Researcher: How does a small helical binder cover a surface where an exposed tryptophan and small nonpolar side chains lie among charged and hydroxyl groups? That is the problem at this site on a carboxypeptidase regulatory-like domain-containing protein from Natrialbaceae.

The target sequence is MRVVRSLTLEAATTEATVGDPVTVRVTDDFGRPIEGAVVTSESITAWTDERGRCQITFHTPGFRTLKAARSPGERVAYRSARATLRVVPEGRVPLARRIG

The starting minibinder is SNNNSMSDSTMESIVSGSPEMLEEYGPMMILPLERFAEKLAKDDRPEYAERIRAVVEEWKARQ

Structure prediction before any mutation:
């Protein structure tokens, strides 16, 4: 008998730079950290620690969909979550300052 | 980076639920599960590592 809980996947930033680690956090719908969740984006994966956190580093720019999933336990199953993150090229000038 | 510290109940749930994760996510889960099995073997849990590896191999055989 399992209760279904929803995961929440949050990145520390809404925009990341190629090569810079991004901290992401996975919690349930009560805000509790979820240990042992896997966060994936294409071929990149990481498993969350006791605080529900992991770090992911992207090596190509673009819009990235992150997915979080967690194996079901005896009493709880987890609905997966998604988040979108914009990854920008490594550079010296922020993209948001572009003036034509 | 991966978390190297994990509770026993969390390890058991991941091992037991790995077939469901493979069905849901397919090939993207192969490397994460193989890396997890490697860590389990190093953490003196070879029986868990063998179970995950068997799950991955059975899934591959069905594809």
């Amino acid at each position: 008998m399992r209760v279904v809980r929803s995961l929440t996947l949050e990145a520390a930033t809404t925009e990341a730079t190629v090569g810079d680690p991004v901290t992401v956090r996975v919690t349930d719908d009560f805000g509790r950290p979820i240990e042992g969740a896997v966060v994936t984006s294409e071929s990149i994966t990481a498993w969350t620690d006791e605080r529900g956190r992991c770090q992911i580093t992207f090596h190509t720019p673009g819009f990235r969909t992150l997915k979080a999933a967690r194996s079901p336990g005896e009493r709880v199953a987890y609905r997966s979550a998604r988040a979108t993150l914009r990854v920008v090229p490594e550079g010296r000038v922020p993209l948001a300052r572009r003036i034509g | 980076s991966n978390n190297n510290s994990m509770s026993d109940s969390t390890m058991e749930s991941i091992v037991s639920g790995s077939p469901e994760m493979l069905e849901e996510y397919g090939p993207m889960m192969i490397l994460p599960l193989e890396r997890f099995a490697e860590k389990l073997a190093k953490d003196d849990r070879p029986e868990y590592a063998e179970r995950i590896r068997a799950v991955v191999e059975e899934w591959k055989a069905r594809q």

Modeller: All structures and binding outcomes here are computational estimates, with no measurement behind them. On the binder's first helix, I14 rests against target G36 and W47, while M21 and Y25 cover target A69. Its second helix brings M29, L33 and F36 to target W47. Binder S7 and T10 hydrogen-bond to target E35, binder S13 does so to target R70, and binder E20 forms a salt bridge with target R2.

Researcher: Call the best design so far the template. What do the substitutions P27A, K39Q and E47K do in the first trial?

Modeller: Computed binding stays about level, so the template is unchanged. Binder positions 27 and 39 in the second helix and 47 in the third make no lasting target contact before or after.

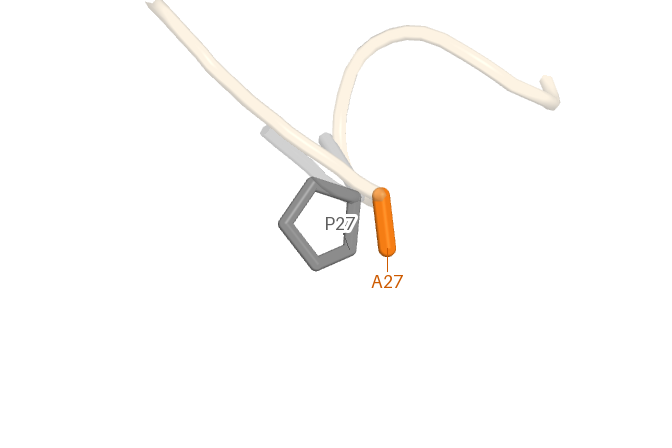
P27A, with no target residue near enough to draw; close-ups show old side chains in gray, new ones in orange and target residues in blue. In every panel, a dashed line is a polar contact in that particular model; only those that persist from model to model count as bonds in the text.

Researcher: What about L31H and F36L in the second helix?

Modeller: The modelled interface improves, and both enter the template. Binder H31 grazes target S43 and T45, where leucine had no steady contact, and L36 still meets target W47. That tryptophan also gains packing from binder M6 and a backbone hydrogen bond with binder P32. Histidine may suit the hydroxyl-bearing patch, but neither substitution is tested alone.

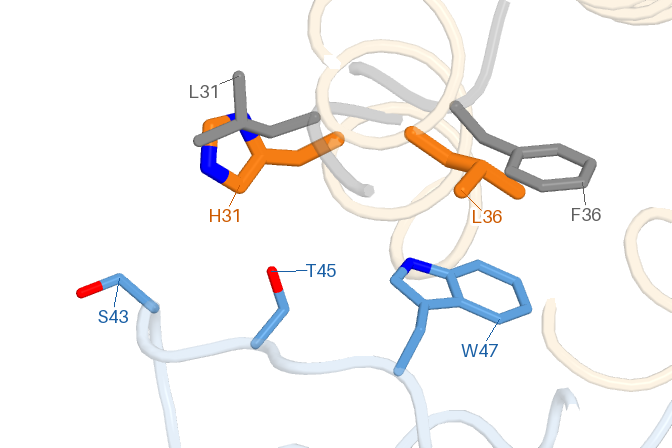
L31H and F36L with target S43, T45 and W47.

Researcher: And S9K in the first helix, together with K39Q?

Modeller: Computed binding goes up, and the pair is carried forward. Neither position holds a contact with the target in either form, so the contacts do not explain the gain.

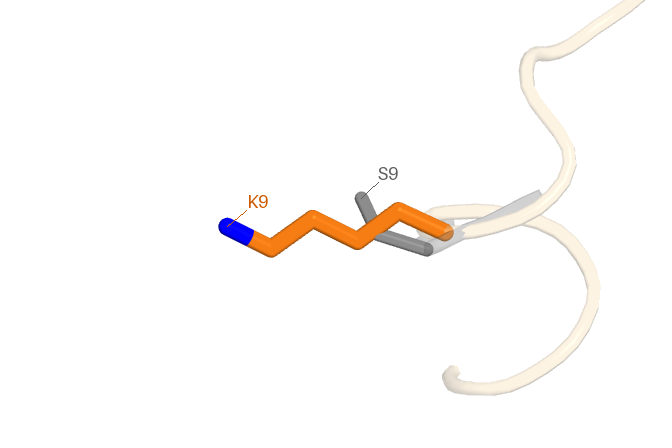
S9K, with no target residue close enough to show.

Researcher: How do P27A, M29H and L36F fare?

Modeller: The modelled interaction gets much weaker, and the template stands. In the template, binder M29 lies against target V38 and L36 against target W47, while P27 has no steady partner. The variant cannot be placed reliably on the target, so its contacts and the cause are unknown.

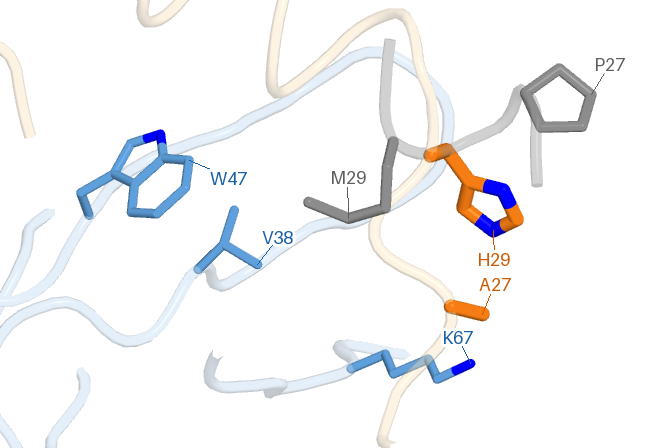
M29H and P27A with target V38, W47 and K67.

Researcher: What happens with M21Y and Y25F in the first helix?

Modeller: The modelled interface deteriorates sharply, so neither is kept. Binder M21 lies along target A69 through P72; tyrosine gives up P72 and reaches target V38. Binder F25 still covers target A69, but P32 loses its backbone hydrogen bond to target W47. A rigid ring may follow the target loop less well than flexible methionine, though losing the hydroxyl at 25 could also matter.

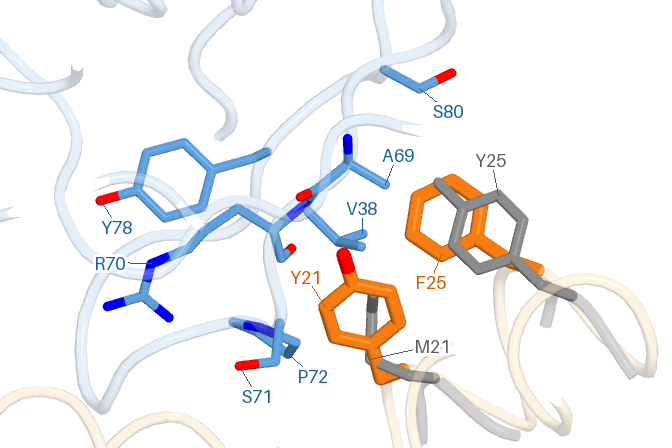
M21Y and Y25F with target residues including V38, A69 and P72.

Researcher: Take N4Y with P32M. What follows?

Modeller: Computed binding falls a long way, and the template stays. Binder position 4, in the opening loop, has no steady contact either way. Binder M32 keeps proline's packing against target V38 and T45, but meets target W47 without the backbone hydrogen bond. The binder shifts, and its S13, E20 and M21 lose contacts with target S71, P72 and A69, respectively. Compact proline may help seat both helices.

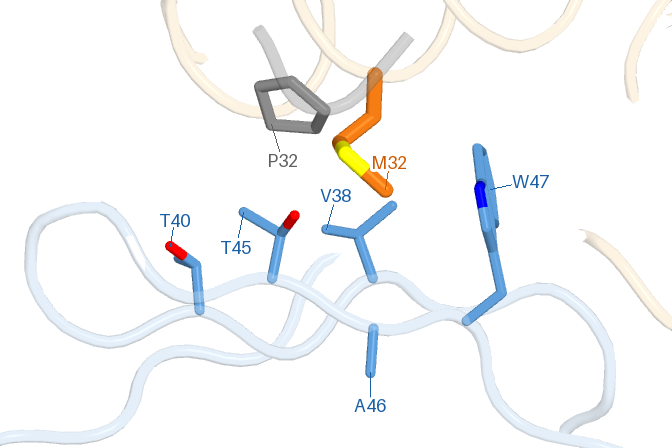
P32M with target V38, T40, T45, A46 and W47.

Researcher: What comes of M21A and M29V?

Modeller: They give a far weaker modelled interaction and are dropped. Binder M21 covers target A69 through P72 and M29 reaches target V38, whereas the variant has no dependable placement. Shorter side chains plausibly fail to span those gaps, but their effects cannot be separated.

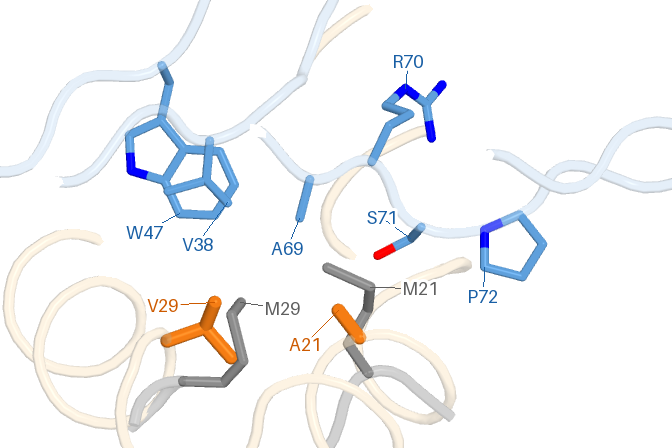
M21A and M29V with target V38, W47 and A69 through P72.

Researcher: H31L and L36F restore two starting residues. With what result?

Modeller: Computed binding goes down, so the template retains H31 and L36. Binder L31 packs against target S43, replacing histidine's light touch on S43 and T45, and either residue at 36 meets target W47. This agrees with the second trial, again without separating the two positions.

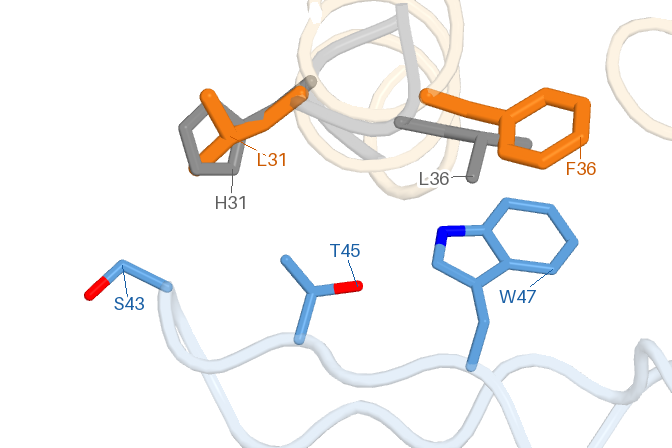
H31L and L36F with target S43, T45 and W47.

Researcher: And M29H, E34Q and L36F, all in the second helix?

Modeller: The modelled interaction gets stronger, and all three join the template. Binder H29 only brushes target V38 and W47, where methionine packed against V38. Binder F36 stays on W47, position 34 has no steady partner in either form, and P32 loses target V38. These contacts offer no clear reason for the gain. M29H and L36F fare very badly alongside P27A, so the accompanying substitution seems to matter, even though P27A is tolerated in the first trial.

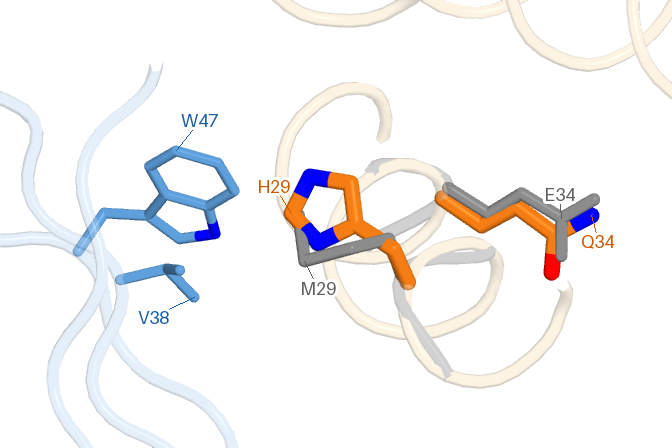
M29H and E34Q with target V38 and W47.

Researcher: What is the effect of P32K with F36A?

Modeller: The modelled interface deteriorates badly, and both are discarded. In the template, binder P32 sits against target T40 and has a backbone hydrogen bond with target W47, which binder F36 also covers. No trustworthy arrangement emerges for the variant. A long charged side chain at 32 or the missing ring at 36 could each disturb this patch.

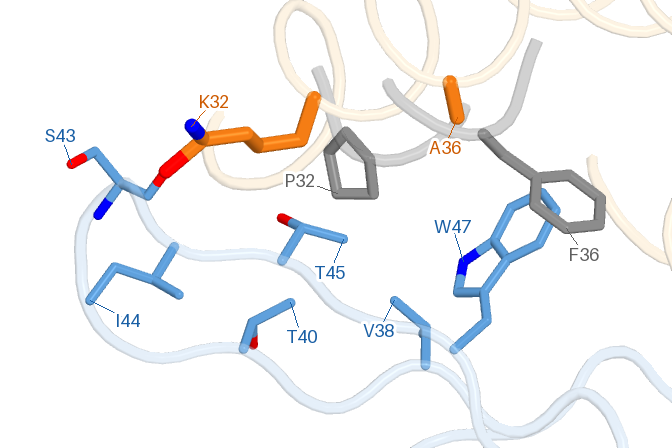
P32K and F36A with target residues including T40, T45 and W47.

Researcher: How about T10V, I14M and E58K?

Modeller: Computed binding drops steeply, leaving the template as it is. Binder T10 hydrogen-bonds to target E35, I14 fits against target G36 and W47, and E58 in the third helix has no steady contact. The variant's position is too uncertain to read. Valine cannot supply threonine's hydrogen bond, but this trial does not single it out.

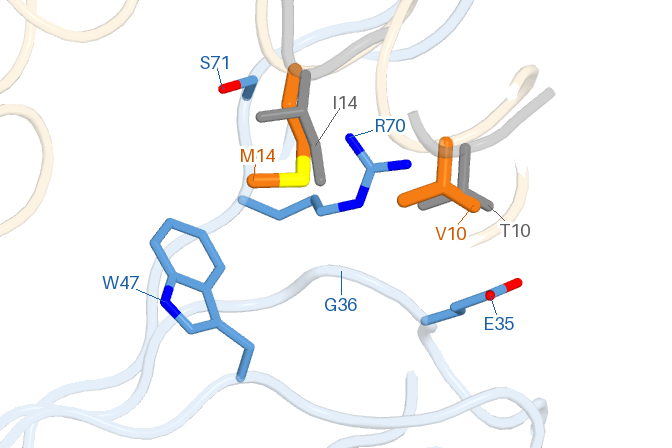
I14M and T10V with target E35, G36, W47, R70 and S71.

Researcher: What do N4D and F36V give?

Modeller: The modelled interaction is much weaker, so neither is adopted. Binder N4 has no steady contact to lose, while F36 rests on target W47; the variant finds no reliable placement. Valine offers tryptophan less surface than phenylalanine or leucine and suits helices poorly, which may explain this, though N4D could contribute.

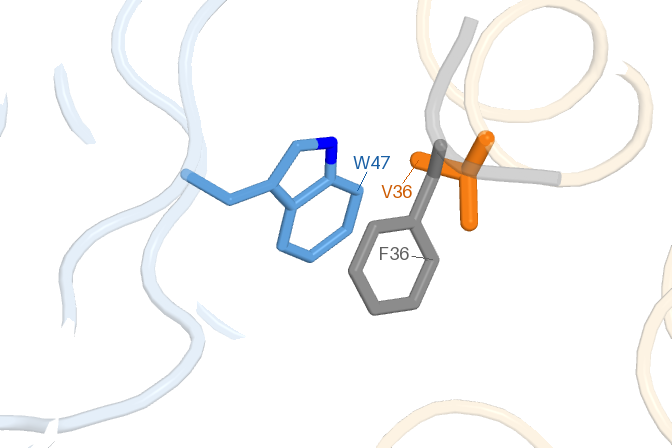
F36V with target W47.

Researcher: And G17L with P32Q?

Modeller: Computed binding goes far down, and the template holds. Binder G17, in the first helix, skims target S71 and P72, while P32 engages target T40 and W47. The new contacts cannot be assigned with confidence. Leucine might crowd the target loop, and glutamine, like methionine and lysine, might fit poorly in proline's place.

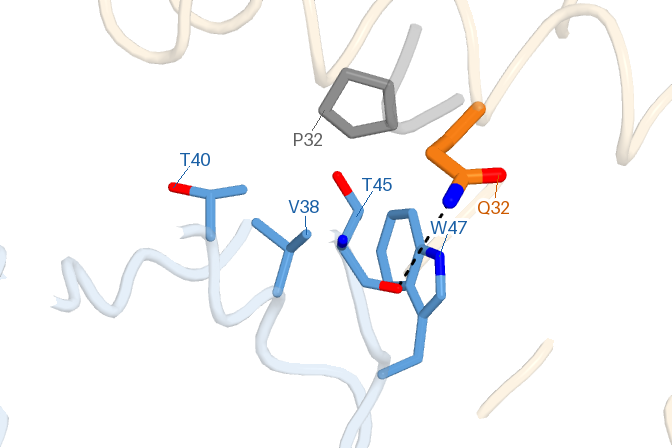
P32Q with target V38, T40, T45 and W47.

Researcher: Where do H29Y, H31Y and R35T lead?

Modeller: The modelled interface deteriorates greatly, and none is retained. Binder Y29 packs against target V38, which histidine only brushed. However, Y31 loses the hydrogen bond that H31 makes in this template to the backbone of target S43, and T35 loses arginine's packing on target T45. Binder S13 also loses its backbone hydrogen bond with target S71. These losses may outweigh the added packing.

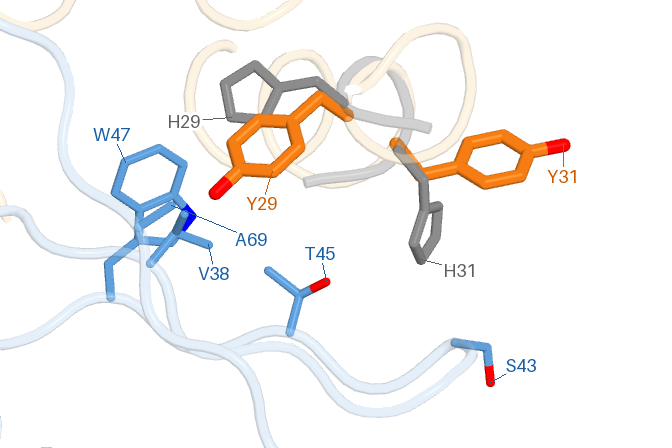
H29Y and H31Y with target V38, S43, T45, W47 and A69.

Researcher: What does the trial of T10V and R51K show?

Modeller: A large fall in computed binding, so the template is unchanged. Binder V10 still touches target E35 but lacks threonine's hydrogen bond, and binder S7 loses a hydrogen bond to E35 too. Binder position 51, in the third helix, has no steady contact either way. Valine is close to threonine in shape, so the missing hydroxyl is the likeliest cause.

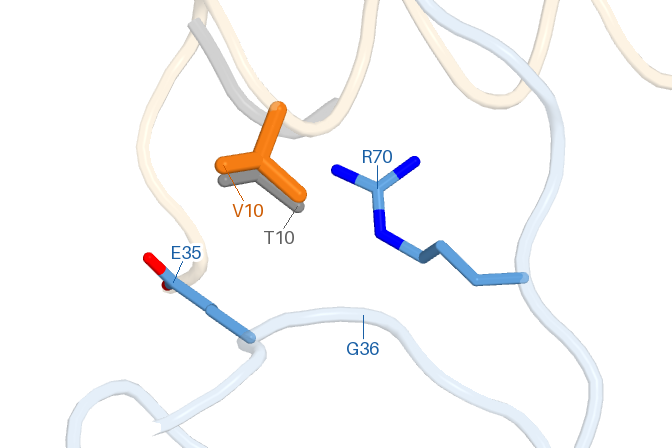
T10V with target E35, G36 and R70.

Researcher: And T10V paired with H29M?

Modeller: The modelled interaction again weakens greatly, and the pair is set aside. Binder T10 bonds to target E35 and H29 lightly touches target V38 and W47, but the variant has no credible placement to compare. Every trial containing T10V fares very badly, which strengthens the case for the hydroxyl without isolating it.

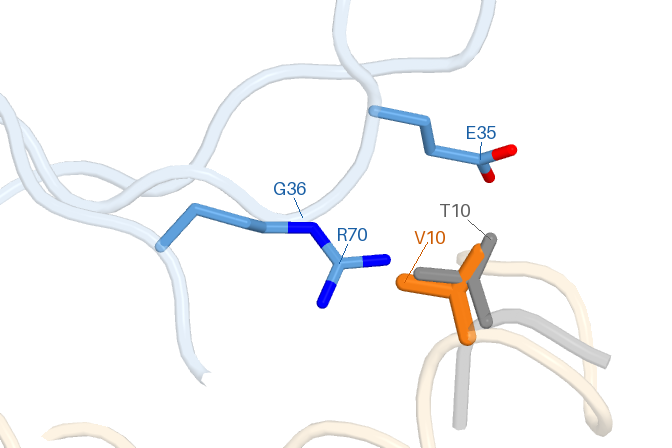
T10V beside target E35, G36 and R70.

Researcher: How do Y25I and R35N turn out?

Modeller: The modelled interface deteriorates severely, and neither is kept. Binder I25 loses tyrosine's packing against target K67 and A69, and N35 only grazes target T45, where arginine packed. The binder shifts, and its S13, H31 and P32 lose hydrogen bonds to target S43, S71 and W47 among them. Both replacements are shorter, so lost reach may be responsible.

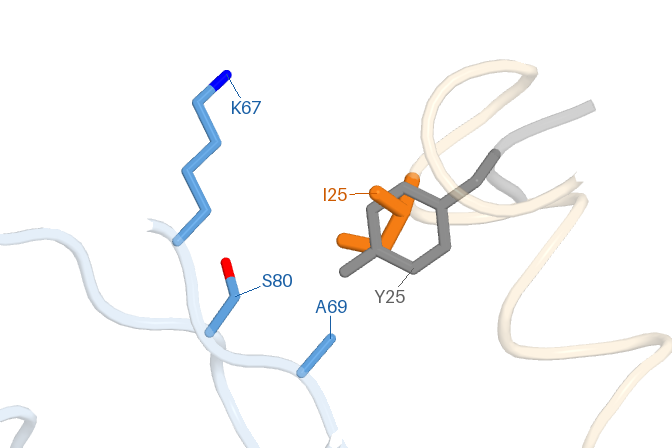
Y25I with target K67, A69 and S80.

Researcher: Which design is best overall?

Modeller: The template from the ninth trial, carrying S9K, M29H, L31H, E34Q and K39Q. Its computed binding is far above that of the start, and its interface is predicted with confidence.

Its sequence is SNNNSMSDKTMESIVSGSPEMLEEYGPMHIHPLQRFAEQLAKDDRPEYAERIRAVVEEWKARQ

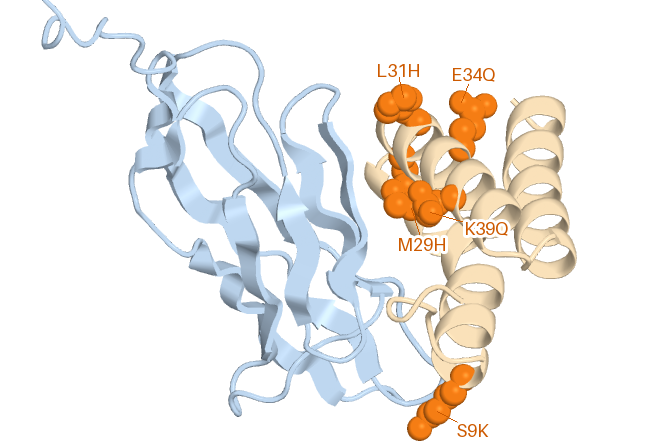
The final complex, with the target pale blue, the binder pale orange and side chains that differ from the start as orange spheres.

Researcher: What does this target want from a binder?

Modeller: The predictions favor nonpolar cover for target W47 from binder I14, L33 and a sizeable residue at 36, either phenylalanine or leucine depending on its neighbors, with proline at 32. They favor flexible M21 along target A69 through P72, aromatic Y25 against target K67 and A69, and long R35 reaching target T45.

Around that packing, they favor polar partners: binder S7 and T10 for target E35, S13 for target R70 and S71, E20 for target R2, and H31 for the backbone of target S43.

They disfavor designs that remove the hydroxyl at binder position 10, replace P32, put alanine or tyrosine at 21, or shorten 25 and 35, as well as alanine or valine at 36. Because the substitutions always come in groups, each preference is an inference, and the same substitution can fare differently in different company.